Antibody variants against a prophage head-to-tail joining protein

Our target is prophage Lp3 protein 19, a head-to-tail joining protein from Limosilactobacillus: MEDSNLPEISVDTIKDALRIDGNDDDTLIKGYIDTAKEYVANAVIDGPASEPLTSSRKYRLAVIILVQFWYSNRATDMKQTPYQVRSLIQQLRGKFWQ

Our starting binder is an antibody Fv: VH: QVQLVQSGAEVKKPGASVKVSCKASGYIFTTYSIHWVRQAPGQGLEWMGYIFPGDGYTSYHQNFKDRVTMTRDTSISTAYMELSRLRSDDTAVYYCARFDKTAGGGRAFGIWGQGTTVTVSS VL: DIVMSQSPSSLSASVGDRVTITCKSSQSLIYSYNGKNVLAWYQQKPGKSPKLLIYWASSLESGVPDRFSGSGSGTDFTLTISSLQPEDFATYYCQQSYSGTTFGQGTKLEIK

Co-folded model of the target and the binder:
């Protein structure tokens, strides 16, 4: 694995992943990012999004997937967190037992 | 306003089960764990375990692991704690509680339900 | 479990007094990644739910009077009330959530 810092999960990160051109949803997307970080951190360590969790690639991927899911499904009833996110959370729980 | 509102008092006989509810409002229910803490008369606070409502994950204290079941219904933002095979020393006030968001995630309970008195007597 | 030991078990004091309550944990509560102690203090009055006073060992919860303060690190912690008010007579609990969650046995603060 190359020695590189993972990019911050920004509104632009999500817009690039979803191929969003304009800025009309920037505030909404920021809200989803903040909530997804909180959701995954609470699910894994029952606490704030902080190191070492936030340096985990699995954490960052879980957050990104969760934001994409919420954004793409914002007009529907979202009954359950995606399997990919639940799987990543279970793996993170195994690593960050705090 | 963030609130946890619990079900009413219960009187039970030894050997029975009790199920206490905790309805959350004022925040995104699926994002924060609900913890259960009990307090016997004249005694201190005893942590029982938690449920994460987003995925239903539970973690129980060893003393309760074989008798407690924590569940939730996300459609009504309600968590439940069920304690089976009750005995007289399970007489207590049962609280649900949530970590305080504004505490910077210090794992401190800033939000508490009002408590549910469970009395177990012959 | 991390054992939390409070002292004293009870304390009598007068309005205006400075009061200290100590709490010892059976192991360090320092979360190595941020250097903060995962320790909280609560106030509880009869028939009421506990009320959070202090988190991260020394951070004051919003709405709590600044006469309350927390100090200590590692295994030894202190809650201080700088000038007791009539509404401060209650039972106080420390709590760790470094590994699982455990509470101290409580300290009952009574009017002298």
């Amino acid at each position: 694995m190359e020695d590189s810092n993972l990019p911050e999960i920004s509104v632009d990160t999500i817009k690039d992943a979803l191929r969003i051109d304009g800025n009309d949803d920037d505030t909404l997307i920021k809200g989803y990012i903040d909530t997804a970080k909180e959701y995954v951190a609470n699910a894994v360590i029952d606490g704030p999004a902080s190191e070492p969790l936030t340096s985990s690639r699995k954490y960052r991927l879980a957050v990104i997937i969760l934001v994409q899911f919420w954004y793409s499904n914002r007009a529907t009833d979202m009954k359950q967190t995606p399997y990919q996110v639940r799987s990543l959370i279970q793996q993170l729980r195994g690593k960050f037992w705090q | 306003q963030v609130q946890l509102v619990q079900s009413g008092a219960e009187v039970k006989k030894p050997g029975a089960s009790v199920k206490v509810s905790c309805k959350a409002s004022g925040y995104i229910f699926t994002t924060y764990s609900i913890h259960w803490v009990r307090q016997a008369p004249g005694q201190g606070l005893e942590w029982m375990g938690y449920i994460f409502p987003g995925d239903g994950y539970t973690s129980y204290h060893q003393n309760f692991k074989d008798r407690v079941t924590m569940t939730r219904d996300t459609s009504i933002s309600t968590a439940y704690m069920e304690l089976s095979r009750l005995r007289s020393d399970d007489t207590a006030v049962y609280y649900c509680a949530r970590f305080d968001k504004t505490a910077g995630g210090g794992r401190a309970f800033g939000i508490w339900g009002q408590g549910t008195t469970v009395t177990v007597s012959s | 479990d991390i054992v939390m030991s409070q002292s004293p078990s009870s304390l009598s004091a007068s309005v205006g007094d400075r009061v200290t309550i100590t709490c010892k944990s059976s192991q360090s509560l320092i979360y190595s990644y941020n250097g903060k102690n995962v320790l909280a203090w609560y106030q509880q009055k009869p028939g009421k739910s506990p009320k959070l006073l202090i988190y991260w060992a020394s951070s004051l919860e919003s709405g709590v009077p600044d006469r309350f303060s927390g100090s200590g690190s590692g295994t030894d912690f202190t809650l201080t009330i700088s000038s007791l008010q009539p509404e401060d007579f209650a039972t106080y609990y420390c709590q760790q959530s470094y590994s699982g969650t455990t509470f101290g046995q409580g300290t009952k603060l009574e009017i002298k």

Binder residues carry the label VH or VL, and unlabelled residues belong to the target. Numbering runs sequentially along each chain, without an antibody scheme. All structures and binding effects here are computed, and only experiments could confirm them.

The site is largely helical. VH T31, VH Y32 and VH F52 cover a stretch containing E38, Y39, N42 and A43, while VH D55 and VH Y57 reach R86, Q90 and R93. In a target loop, D46 meets VH S33, VH H35 and VH F99. Each trial edits the best design so far, which we call the parent, and is compared with it.

Trial 1 combines VH I28T, VH T31H and VL S99R. The isoleucine grazes T35, the threonine rests on Y39, and the serine has no lasting contact. The result is a better predicted binder and becomes the parent. VH H31 keeps the Y39 packing and a backbone hydrogen bond to N42, VH T28 stays clear of the target, and VL R99 reaches Q98. That added contact may help, but the edits share the credit.

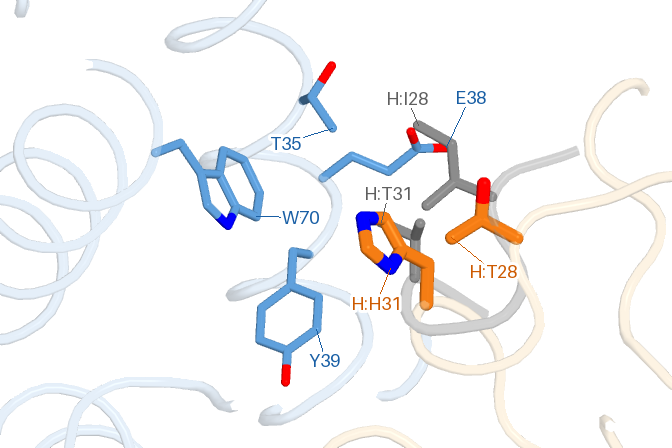
VH T31H and VH I28T near T35, E38, Y39 and W70, with old side chains gray, new ones orange and target residues blue. These views use one predicted model apiece and draw its polar contacts as dashes; the discussion ignores those that don't recur across predictions.

Trial 2 pairs the reversal VH T28I with VL Y98V. The threonine has no steady partner, and the tyrosine only brushes W97 and Q98. Together the edits are predicted to boost binding, and both carry forward. Neither new side chain makes much contact, but VH R107 gains a salt bridge with D46 and VL Y31 a hydrogen bond to the F96 backbone, while VH S33 and VH H35 release D46. Perhaps the smaller valine lets neighboring loops settle differently.

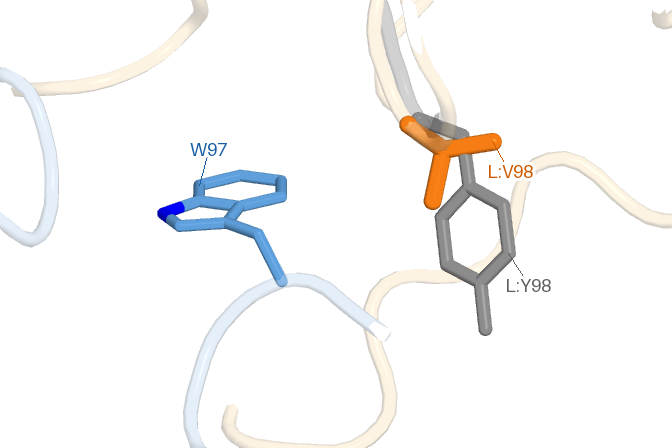
VL Y98V beside W97, with the old binder laid onto the new pose.

In trial 3, the edits are VH H31Q and VL R99Q. The histidine lies against T35 and Y39, and the arginine now hydrogen-bonds to the Q98 backbone. This is a poorer predicted binder. VH Q31 trades T35 for E38, and VL Q99 loses hold of the target. Either change could be responsible.

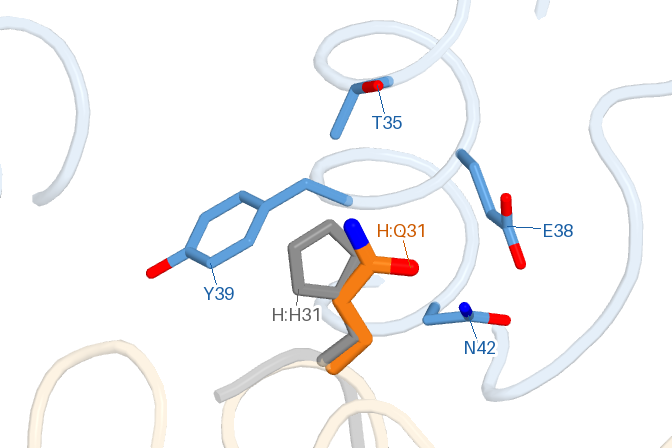
VH H31Q with T35, E38, Y39 and N42.

Trial 4 makes VH F52D, VH G54I and VH D55Y. The phenylalanine sits on Y39 and A43, the other two hydrogen-bond to Y39 through their backbones, and the aspartate also touches R86. The set is predicted to diminish binding sharply. No reliable bound arrangement emerges, so we can only infer that replacing an aromatic ring with a charge, while adding bulk nearby, suits this surface poorly.

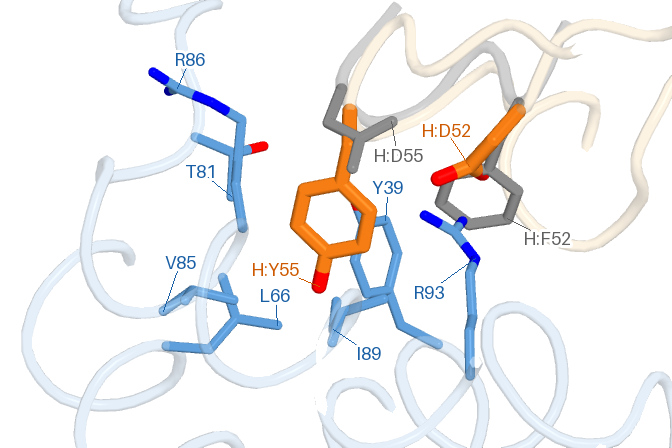
VH D55Y and VH F52D laid onto the parent's pose, near Y39, R86, I89 and R93.

Trial 5 is the single edit VH H31S, replacing the ring that contacts T35 and Y39. We get a poorer predicted binder. The serine's backbone still bonds to N42, but both packing contacts disappear, suggesting that the side chain is too short to reach across the helix.

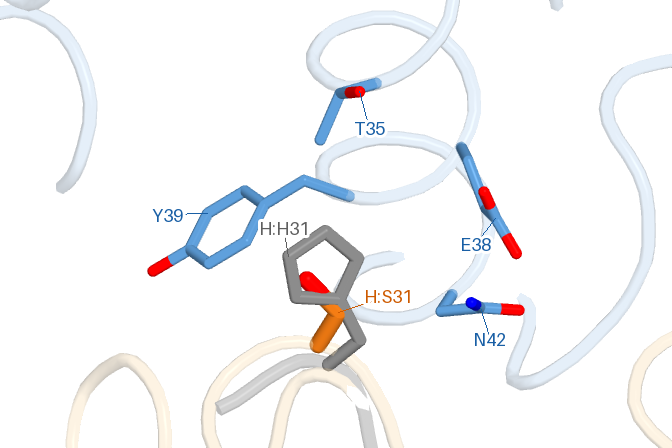
VH H31S with T35, E38, Y39 and N42.

Trial 6 tests VL Y31L, where the tyrosine leans on W97 and hydrogen-bonds to the F96 backbone. This edit is predicted to diminish binding greatly. Leucine makes no lasting contact, and the antibody shifts on the target. With neither a ring nor a hydroxyl, it probably cannot do either of the tyrosine's jobs.

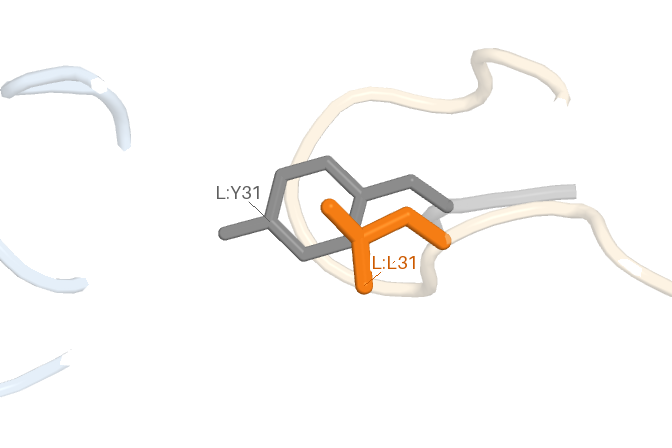
VL Y31L, with the old binder laid onto the new pose and no target residue close enough to draw.

Trial 7 brings together VH Y57R, VH R107Y and VL Y31D. In the parent, VH Y57 engages Q90 and R93, VH R107 spans D46 and W97, and VL Y31 meets F96 and W97. The variant is a far poorer predicted binder and cannot be placed with confidence. An arginine facing R93 may be repelled, and two partners of W97 are replaced at once, but we cannot separate these effects.

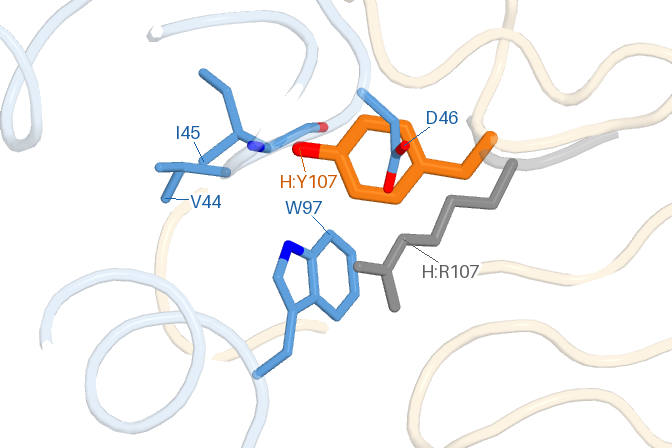
VH R107Y laid onto the parent's pose, near V44, I45, D46 and W97.

Trial 8 makes VL Y33F and VL T101Y. The tyrosine touches P52 and F96 and hydrogen-bonds to the K95 backbone, while the threonine has no steady contact. The pair is predicted to diminish binding substantially. VL F33 still packs but loses the K95 bond, and VL Y101 bonds to D46. The antibody shifts, and VH R107 leaves D46 and W97. The missing hydroxyl or the added bulk could each be the cause.

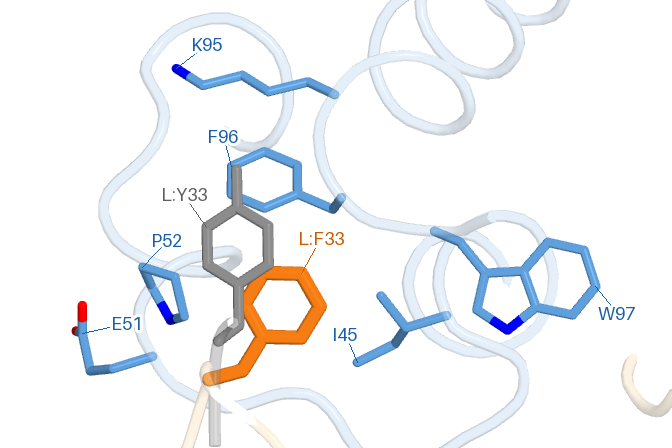
VL Y33F among I45, E51, P52, K95, F96 and W97.

Trial 9 combines VH H31T and VL Y33S, replacing one ring on T35 and Y39 and another on P52 and F96. This gives a poorer predicted binder. In a shifted pose, the threonine keeps Y39 but misses T35, and the serine bonds only to the E51 backbone. The smaller side chains probably cover too little surface.

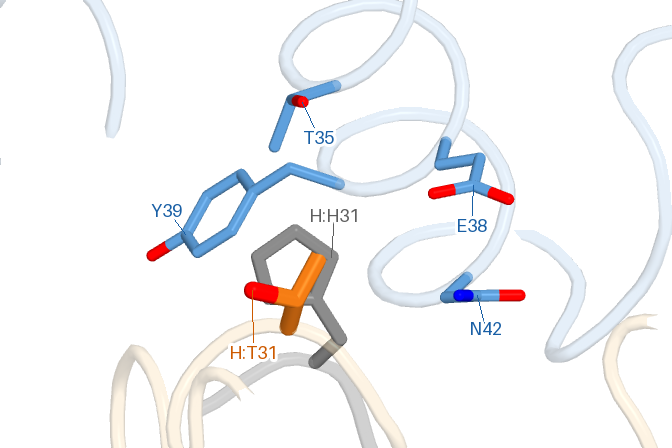
VH H31T with T35, E38, Y39 and N42.

For trial 10, we have VH G54L, VH D55Y and VH R107I. The glycine and aspartate make the backbone bonds to Y39, and the arginine contacts D46 and W97. These edits are predicted to diminish binding severely, leaving no dependable model of the complex. Crowding near Y39 and loss of the positive charge beside D46 are both plausible reasons.

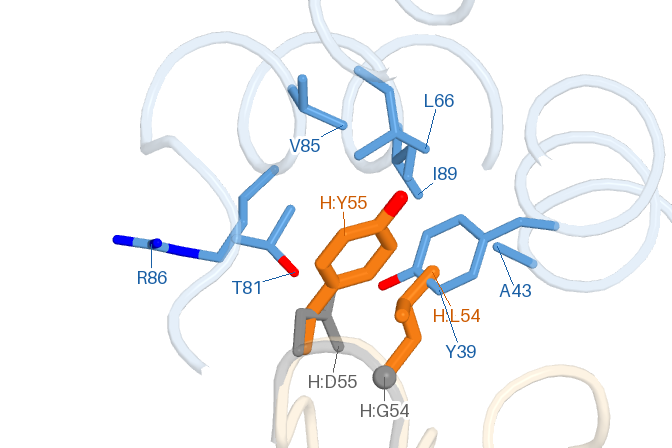
VH D55Y and VH G54L laid onto the parent's pose, near Y39, A43, R86 and I89.

Trial 11 makes VH Y57F, VH F99T and VH G105K. The tyrosine hydrogen-bonds to Q90, the phenylalanine rests against D46, and the glycine skims I45 through P48. The outcome is a poorer predicted binder. VH F57 keeps R93 but loses Q90, VH T99 hardly reaches D46, and VH K105 finds no partner. Several small losses may be adding up.

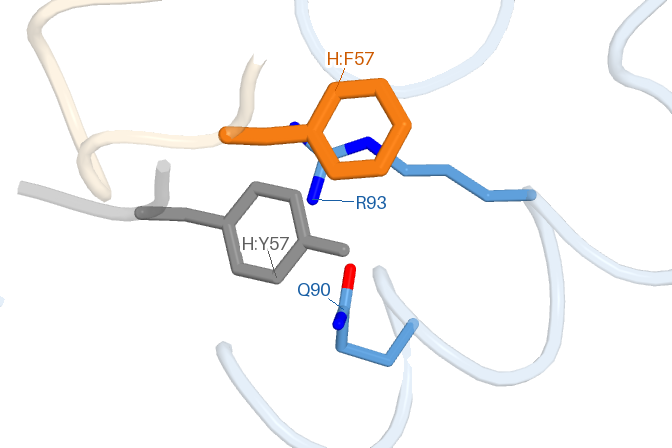
VH Y57F beside Q90 and R93.

Trial 12 joins VH R107Y with VL Y33F. The arginine holds D46 and W97, and the tyrosine contacts P52, K95 and F96. This variant is a much poorer predicted binder, with no trustworthy pose to inspect. Both edits have appeared in other unfavorable combinations, but never alone, so the blame remains unassigned.

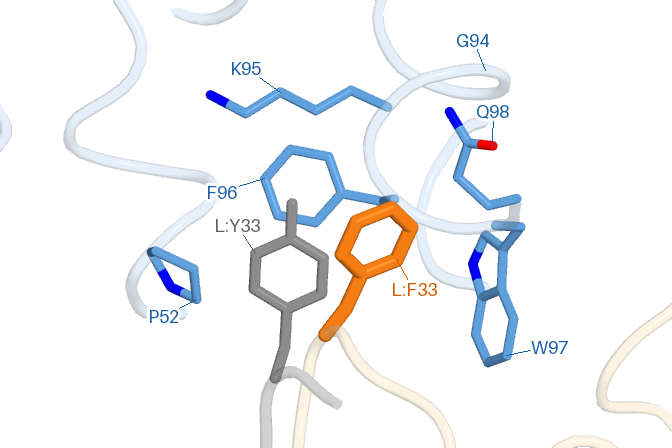
VL Y33F laid onto the parent's pose, near P52, K95, F96 and W97.

Trial 13 repeats VH H31T and VL Y33S, at the rings facing Y39 and P52, and adds VL V98Y, where valine just grazes W97. The combination is predicted to diminish binding sharply. The pose moves, VL Y98 has no steady contact, and VL Y31 loses its bond to F96. The drop exceeds that of trial 9, which suggests, in line with trial 2, that valine fits VL position 98 better than tyrosine.

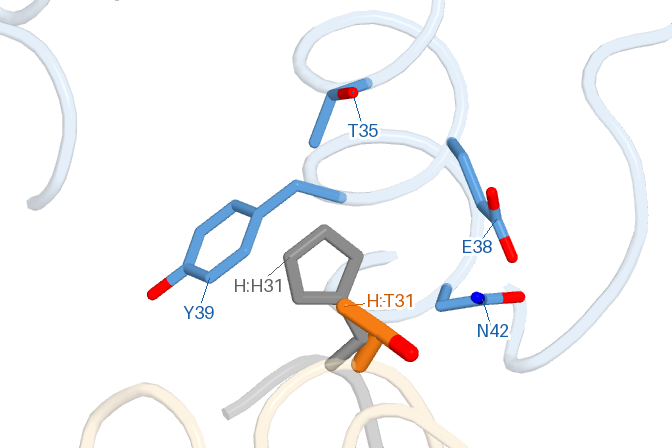
VH H31T near T35, E38, Y39 and N42.

Trial 14 makes VH F52L alone, at the ring lying on Y39 and A43. It yields a far poorer predicted binder whose placement is uncertain. Leucine is also hydrophobic, so this patch seems to need the size or flat face of the ring.

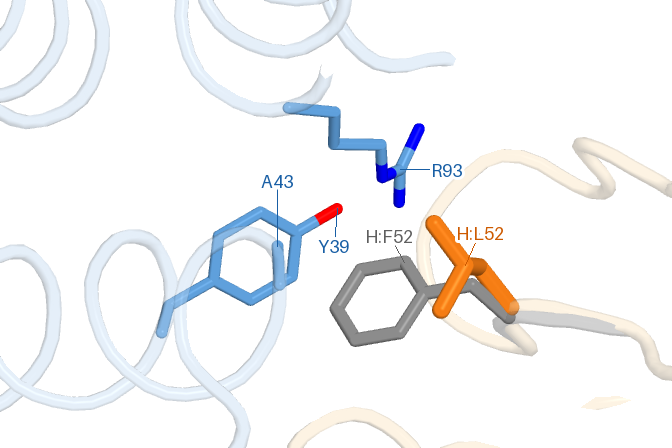
VH F52L laid onto the parent's pose, near Y39, A43 and R93.

Trial 15 is VH S33N, at a serine with no stable target contact in the parent. The edit is predicted to boost binding and is kept. Asparagine hydrogen-bonds to both D46 and the N42 backbone, and VH H35 regains its bond to D46. The longer amide side chain apparently bridges a gap that serine cannot. The VH R107 salt bridge and the VL Y31 bond to F96 disappear, so neither looks indispensable.

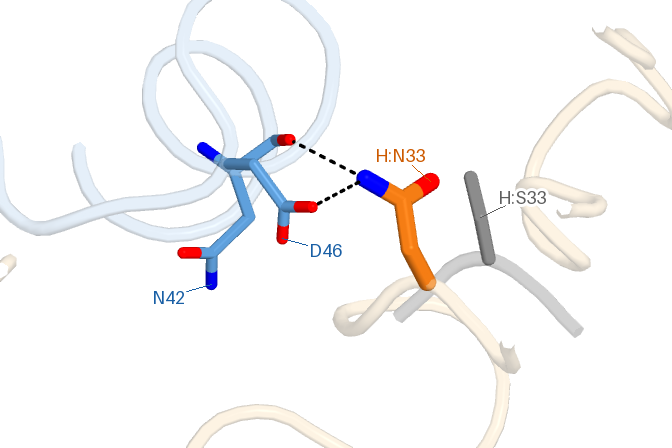
VH S33N with N42 and D46.

That variant ranks highest overall and is a far better predicted binder than the start, with moderate confidence in its modelled interface. It carries VH T31H, VH S33N, VL Y98V and VL S99R: VH: QVQLVQSGAEVKKPGASVKVSCKASGYIFTHYNIHWVRQAPGQGLEWMGYIFPGDGYTSYHQNFKDRVTMTRDTSISTAYMELSRLRSDDTAVYYCARFDKTAGGGRAFGIWGQGTTVTVSS VL: DIVMSQSPSSLSASVGDRVTITCKSSQSLIYSYNGKNVLAWYQQKPGKSPKLLIYWASSLESGVPDRFSGSGSGTDFTLTISSLQPEDFATYYCQQSVRGTTFGQGTKLEIK

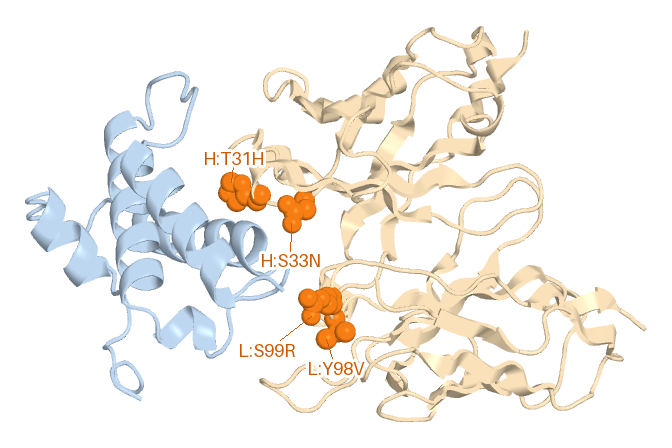
The final complex, with the target pale blue, the binder pale orange and side chains that differ from the start as orange spheres.

So what does this target want? The predictions favor rings around Y39, namely histidine at VH 31 and phenylalanine at VH 52, and hydrogen-bond donors around D46, namely asparagine at VH 33 alongside VH H35. They also favor tyrosine over leucine at VL 31, although the final contacts do not explain this. On the weaker evidence of combined edits, they favor a compact valine at VL 98, arginines at VL 99 and VH 107, tyrosines at VH 57 and VL 33, and keeping the small VH G54 and acidic VH D55. They argue against shrinking the contacting rings, adding bulk beside VH F52, and replacing VH R107 with an uncharged, hydrophobic side chain.